# Shaping a nanobody against an ester cyclase

The target is an ester cyclase from Pseudomonadota, or possibly one domain of it. Its binding site spans helices and loops, combining nonpolar surfaces with a glutamine and acidic side chains.

Target sequence: MSQPGNATANSHRALIQQAFALQNAHEADALAALHAPDSVFQDIPLQAFPNGHEEMKTLWRDTWASLSNFTMDPDFIIADETGGAASFTMSGTHTGDFPGYPATGNTFSLKGASVIRIVDGKIVEWIDYWSTGDLEQQLQAR

Starting nanobody: EVQLVESGGGVVQPGGSLRLSCVASRINFKNYVMAWYRQTPGNQRDWLATIMPDGSTKYADSVKGRFTVSRDNAKNTVYLQMNSLRPEDTALYYCRDIYFGYWGQGTLVTVSS

All structures and changes in binding described here are computed rather than measured. Numbering is sequential along each chain, not by an antibody scheme. Mutations are made in the binder, always on the working design, meaning the best so far.

## 1. p.Arg26Gly/p.Lys58His

Binder Arg26 (CDR1) and Lys58 (CDR2) form salt bridges with target Glu55 and Glu136, respectively. Should this design be considered a gain-of-binding variant?

Result: No, it is predicted to lose much of its binding, and the starting design stays. No reliable pose emerges. Removing two positive charges that face glutamates is a plausible cause.

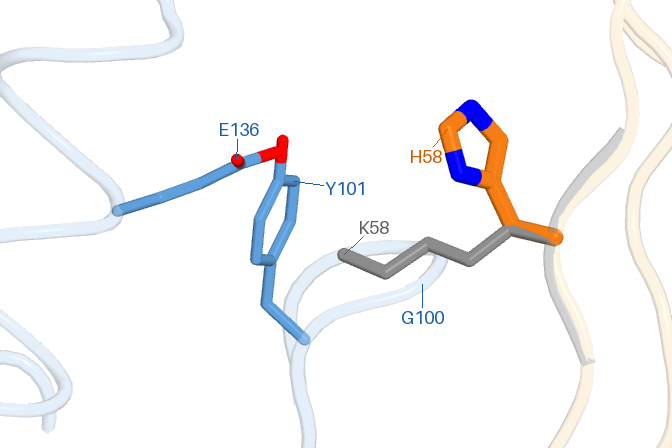
p.Lys58His overlaid on the earlier pose, with the old side chain gray, the new one orange, and target Gly100, Tyr101 and Glu136 blue. The close-ups each come from a single predicted structure, whose polar contacts are dashed; the text goes by what most predictions agree on, which may be fewer bonds.

## 2. p.Tyr32Lys/p.Ile98Ala

Binder Tyr32 (CDR1) hydrogen-bonds to and rests against target Glu55, while binder Ile98 (CDR3) touches target Pro99. Is binding enhanced by these mutations?

Result: Yes, predicted binding is enhanced, and this becomes the working design. Lys32 forms a salt bridge with Glu55 as binder Arg26 loses its own, and Ala98 still touches Pro99. Either mutation could account for the gain.

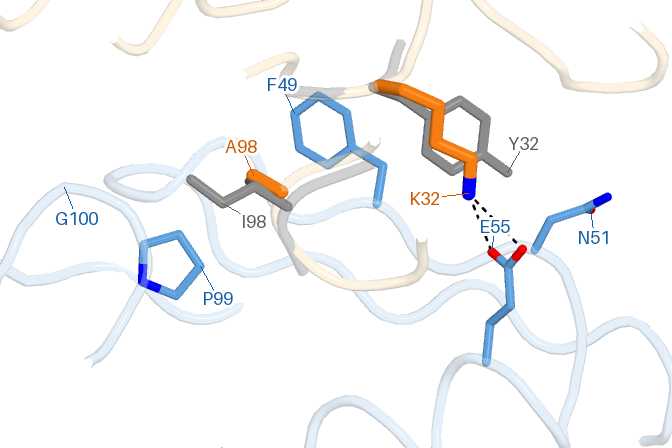
p.Tyr32Lys/p.Ile98Ala beside target Glu55 and Pro99.

## 3. p.Phe100Tyr

Binder Phe100 (CDR3) lies against target Pro50, Glu55, Thr58 and Leu59. Is adding a hydroxyl a gain, a loss or a wash?

Result: A predicted wash, so Phe100 stays. Tyrosine hydrogen-bonds to the backbone of target Phe49 but leaves Thr58, changes that may cancel.

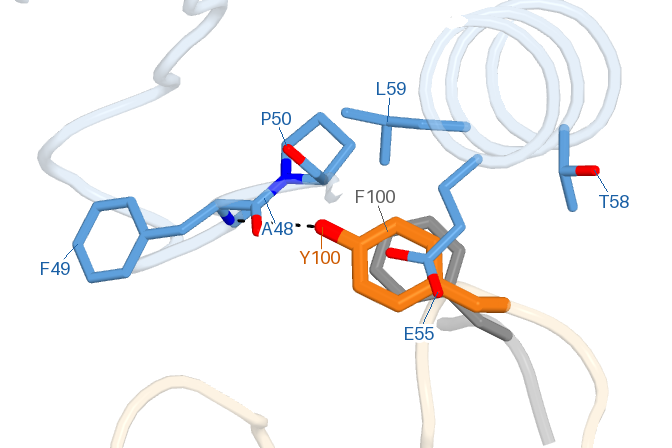
p.Phe100Tyr among target Phe49, Pro50, Glu55, Thr58 and Leu59.

## 4. p.Asp54His/p.Tyr99Gln

Binder Asp54 (CDR2) holds target Gln47 through packing and both backbone and side-chain hydrogen bonds. Binder Tyr99 (CDR3) hydrogen-bonds to the target's Leu46 backbone and touches its Ala48, Leu59, Phe98 and Pro99. What happens to target engagement?

Result: Engagement is predicted to be far weaker, and both mutations are dropped. The binder cannot be placed with confidence, perhaps because two well-connected positions are disturbed together.

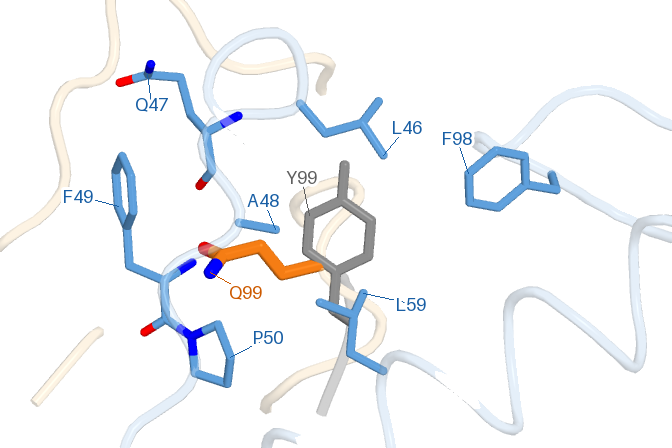
p.Tyr99Gln near target Leu46, Ala48, Leu59 and Phe98.

## 5. p.Val33Phe/p.Asp54Glu

Binder Val33 (CDR1) touches target Gln47, the hydrogen-bond partner of binder Asp54. Does enlarging both binder residues hurt binding?

Result: Yes, predicted binding suffers badly, and neither mutation is kept. There is no dependable pose to inspect, but larger side chains may crowd Gln47.

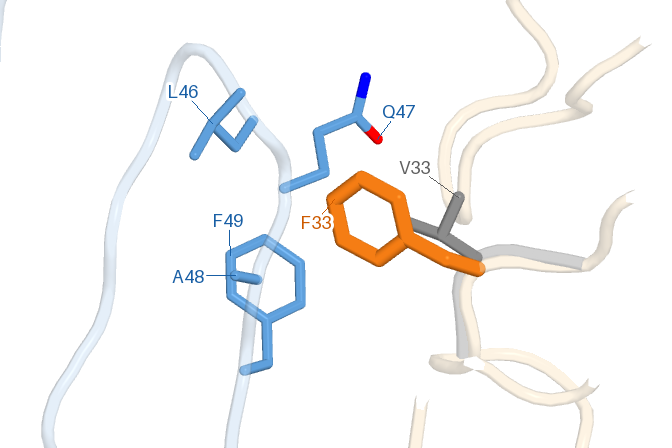
p.Val33Phe overlaid on the earlier pose, near target Gln47 and Phe49.

## 6. p.Tyr99Leu

Binder Tyr99 combines its hydrogen bond to target Leu46 with broad nonpolar contact. Is a leucine variant worse than the working design?

Result: Yes, it is predicted to bind worse, so Tyr99 stays. Leucine reaches only target Ala48 and Pro99, and binder Val33 loses contact with target Gln47. Hydrophobicity alone seems unable to replace tyrosine's reach and hydroxyl.

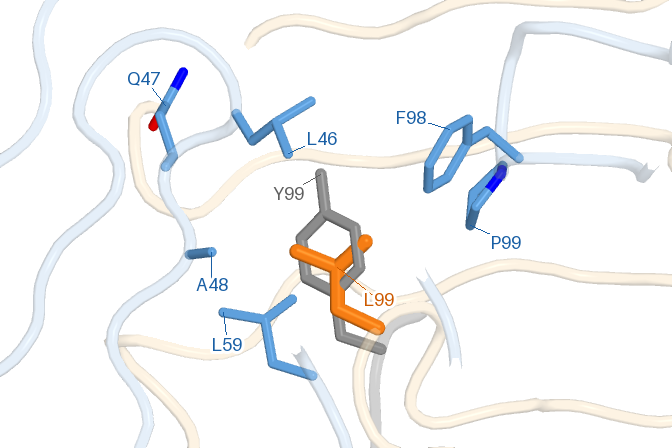
p.Tyr99Leu near target Leu46, Ala48 and Pro99.

## 7. p.Asp54Arg/p.Tyr99Phe

Binder Asp54 and Tyr99 hydrogen-bond to target Gln47 and Leu46, respectively. Does this design count as a gain of binding?

Result: No, a large loss is predicted, and it is set aside. Phe99 preserves the ring's packing without the hydrogen bond, while Arg54 only grazes Gln47. The missing polar contacts probably matter, though their shares cannot be separated.

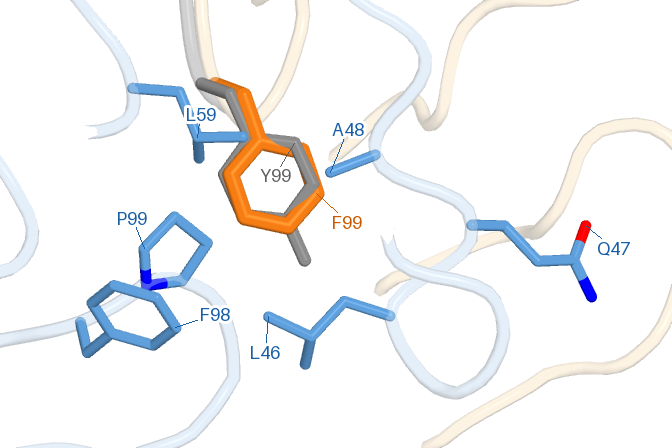
p.Tyr99Phe among target Leu46, Ala48, Leu59, Phe98 and Pro99.

## 8. p.Ala98Met

Binder Ala98 sits against target Pro99. Does a longer side chain enhance binding?

Result: No, predicted binding is diminished, and Ala98 remains. Methionine touches the same proline, so the contacts do not explain the decline.

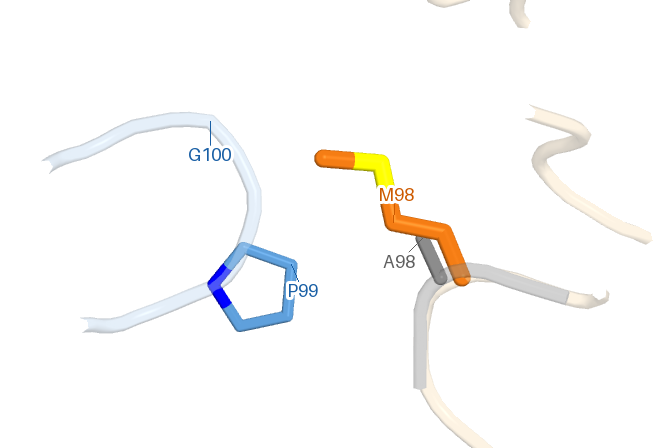
p.Ala98Met beside target Pro99 and Gly100.

## 9. p.Tyr99Phe/p.Phe100Val

Binder Tyr99 bonds to the target's Leu46 backbone, and binder Phe100 covers target Pro50, Glu55, Thr58 and Leu59. Gain, loss or wash?

Result: A large predicted loss, leaving the working design unchanged. No convincing pose is found. Losing a hydroxyl and the neighbouring ring together may leave CDR3 poorly anchored.

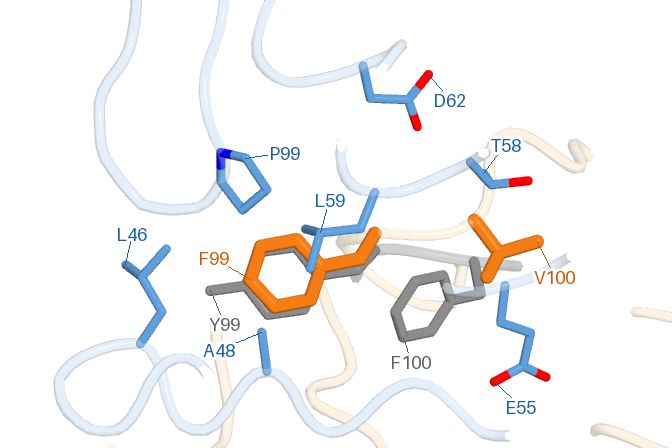
p.Tyr99Phe/p.Phe100Val near target Leu46, Glu55, Thr58 and Leu59.

## 10. p.Pro53Phe

Binder Pro53 (CDR2) rests against target Gln47. What consequence would you predict for engagement?

Result: Stronger engagement is expected, and this becomes the working design. Phe53 touches target Gln47 and Phe49, and its backbone hydrogen-bonds to Gln47. Replacing proline frees a backbone NH, which may help alongside the added packing.

Elsewhere, binder Met52 reaches target Leu46, binder Phe100 reaches Phe49, and binder Tyr102 hydrogen-bonds to target Glu55. Binder Ala98 and Phe100 lose target Pro99 and Thr58, respectively.

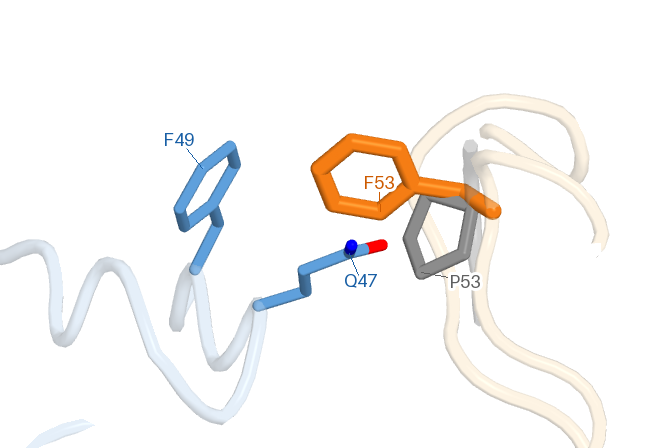
p.Pro53Phe beside target Gln47 and Phe49.

## 11. p.Phe53Leu/p.Phe100Trp

Binder Phe53 contacts target Gln47 and Phe49, and binder Phe100 contacts target Phe49, Pro50 and Glu55. Do these mutations hurt binding?

Result: Yes, they hurt modelled binding and are dropped. Leu53 keeps its predecessor's contacts, and Trp100 adds target Ala48, Thr58 and a hydrogen bond to the Glu55 backbone. However, binder Asp54 loses its packing against Gln47, and binder Tyr102 its bond to Glu55. Those losses may outweigh the additions.

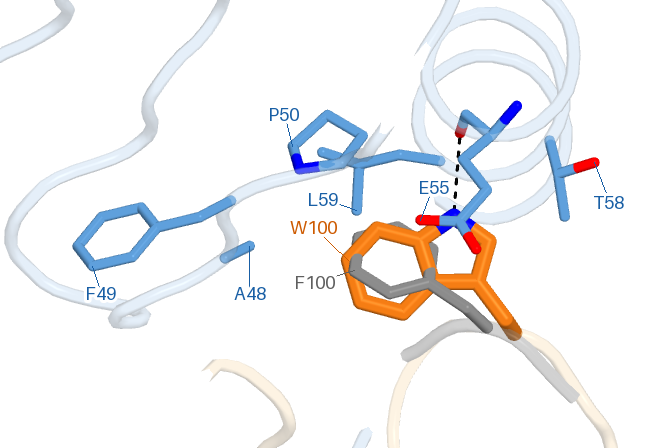
p.Phe100Trp among target Ala48, Phe49, Pro50, Glu55 and Thr58.

## 12. p.Lys32Phe/p.Phe53Gly

Binder Lys32 pairs with target Glu55, while binder Phe53 lies against target Gln47 and Phe49. Is this variant worse than the working design?

Result: Yes, far worse in prediction, so it is discarded. Phe32 finds no stable contact, and Gly53 keeps only the backbone hydrogen bond. Added packing by binder Ala98 and Tyr102, on target Pro99 and Glu55, apparently cannot compensate.

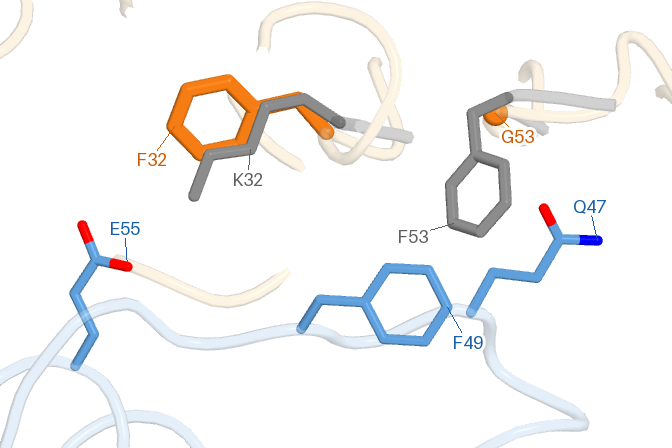
p.Lys32Phe/p.Phe53Gly near target Gln47, Phe49 and Glu55.

## 13. p.Lys32Trp

Binder Lys32 offers a positive charge to target Glu55. Should tryptophan here be considered a gain of binding?

Result: No, computed binding falls sharply, and Lys32 stays. The pose is uncertain, but a bulky indole is probably a poor partner for this carboxylate.

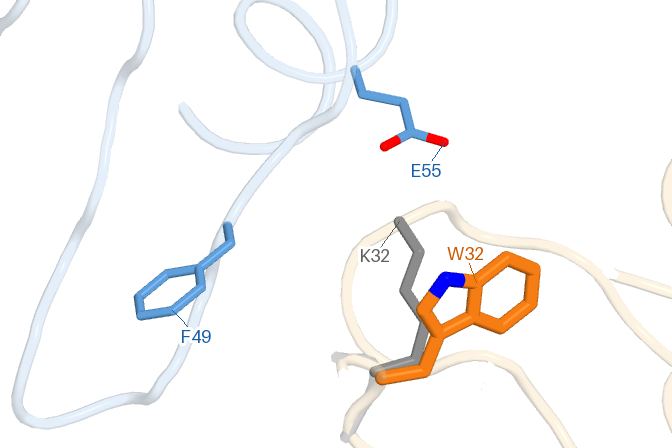
p.Lys32Trp overlaid on the earlier pose, near target Phe49 and Glu55.

## 14. p.Tyr99Leu/p.Tyr102His

In the binder's CDR3, Tyr99 bonds to target Leu46 amid nonpolar contacts, and Tyr102 bonds to target Glu55. Is binding enhanced by replacing both?

Result: No, it is predicted to be greatly diminished, and neither mutation is retained. No trustworthy pose results. Leu99 is already unfavorable alone in design 6, so the effect of His102 remains unclear.

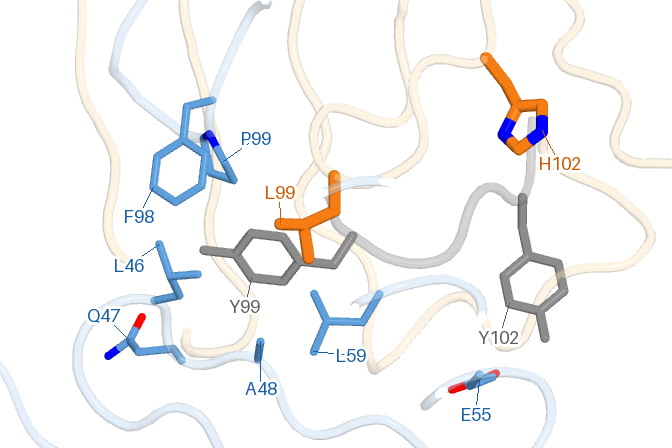
p.Tyr99Leu/p.Tyr102His near target Leu46, Glu55 and Leu59.

## 15. p.Phe53Trp

Binder Phe53 fits against target Gln47 and Phe49. Is a larger ring a gain, a loss or a wash?

Result: A large computed loss, so Phe53 stays. The binder has no well-defined placement, and tryptophan may exceed the available room.

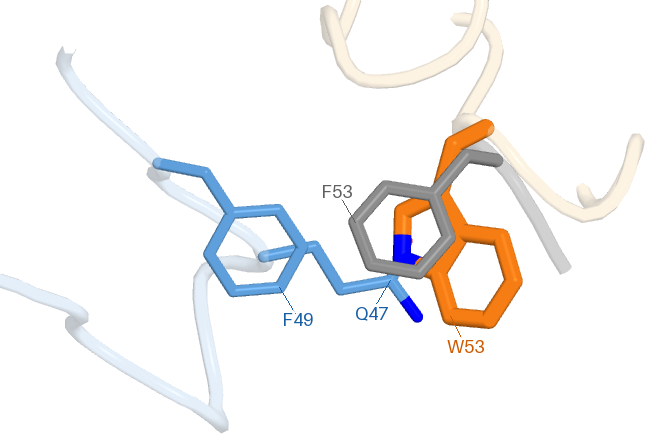
p.Phe53Trp beside target Gln47 and Phe49.

## 16. p.Lys32Tyr/p.Phe53Val

Binder Lys32 forms a salt bridge with target Glu55, and binder Phe53 meets target Gln47 and Phe49. How should engagement respond?

Result: It is predicted to strengthen, and this becomes the working design. The restored Tyr32 hydrogen-bonds to and rests against Glu55, while Val53 keeps the backbone bond and both packing partners. Binder Ala98 and Tyr102 gain packing against target Pro99 and Glu55, while binder Lys58 and Tyr99 lose target Tyr101 and Pro99. Neither mutation is isolated, but a charge at 32 and a ring at 53 both appear dispensable.

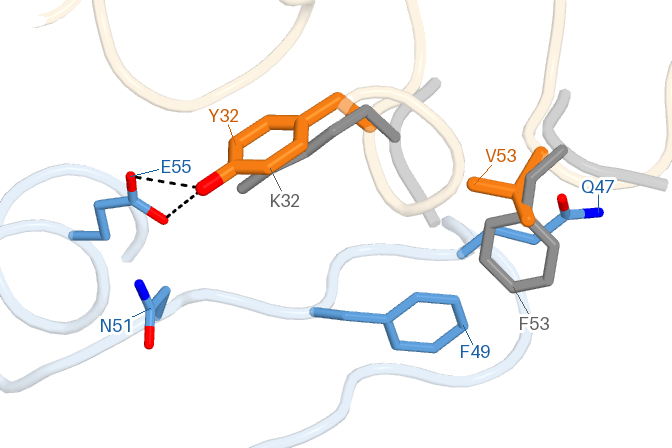
p.Lys32Tyr/p.Phe53Val near target Gln47, Phe49 and Glu55.

## 17. p.Lys58Tyr

Binder Lys58 touches target Gly100, hydrogen-bonds to its backbone and forms a salt bridge with target Glu136. Does tyrosine hurt binding?

Result: Yes, it is predicted to hurt severely, and Lys58 stays. No credible pose emerges. Lysine's flexible, charged side chain is probably important, consistent with design 1.

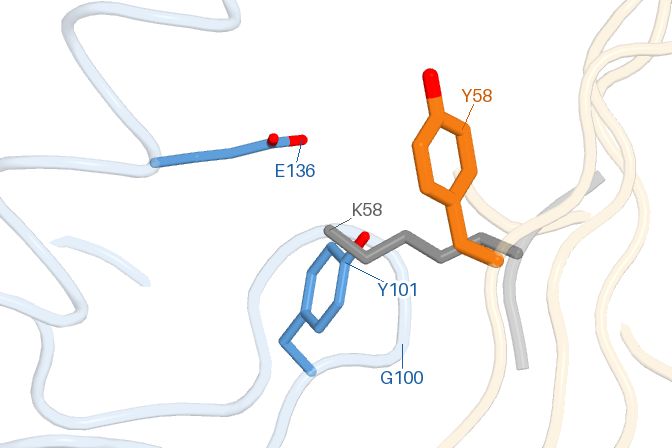
p.Lys58Tyr near target Gly100, Tyr101 and Glu136.

## What the predictions favor

Design 16 is the best overall, with a confidently modelled interface and far better predicted binding than the start. Its net change is p.Pro53Val/p.Ile98Ala.

Final sequence: EVQLVESGGGVVQPGGSLRLSCVASRINFKNYVMAWYRQTPGNQRDWLATIMVDGSTKYADSVKGRFTVSRDNAKNTVYLQMNSLRPEDTALYYCRDAYFGYWGQGTLVTVSS

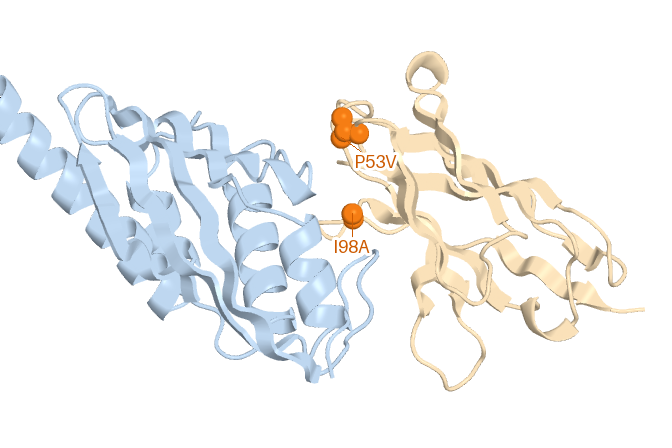
The final complex, with the target pale blue, the binder pale orange and side chains that differ from the start as orange spheres.

Around target Gln47 and Phe49, the predictions favor a nonpolar binder residue at 53 with a free backbone NH, such as valine or phenylalanine, but not tryptophan. Binder Val33, Met52 and the hydrogen-bonding Asp54 complete this patch, although the evidence for Val33 and Asp54 comes from paired mutations and Met52 is untested.

Target Glu55 is best served by a polar-tipped tyrosine or lysine at binder position 32, rather than phenylalanine or tryptophan, with binder Tyr102 adding a hydrogen bond. Target Glu136 and Gly100 favor lysine at binder position 58, near the contacts made by framework Trp47.

In CDR3, the predictions favor a small alanine at 98, tyrosine at 99 for both ring and hydroxyl, and phenylalanine or tyrosine at 100. They argue against stripping the polar anchors or adding bulk merely to touch more of the target.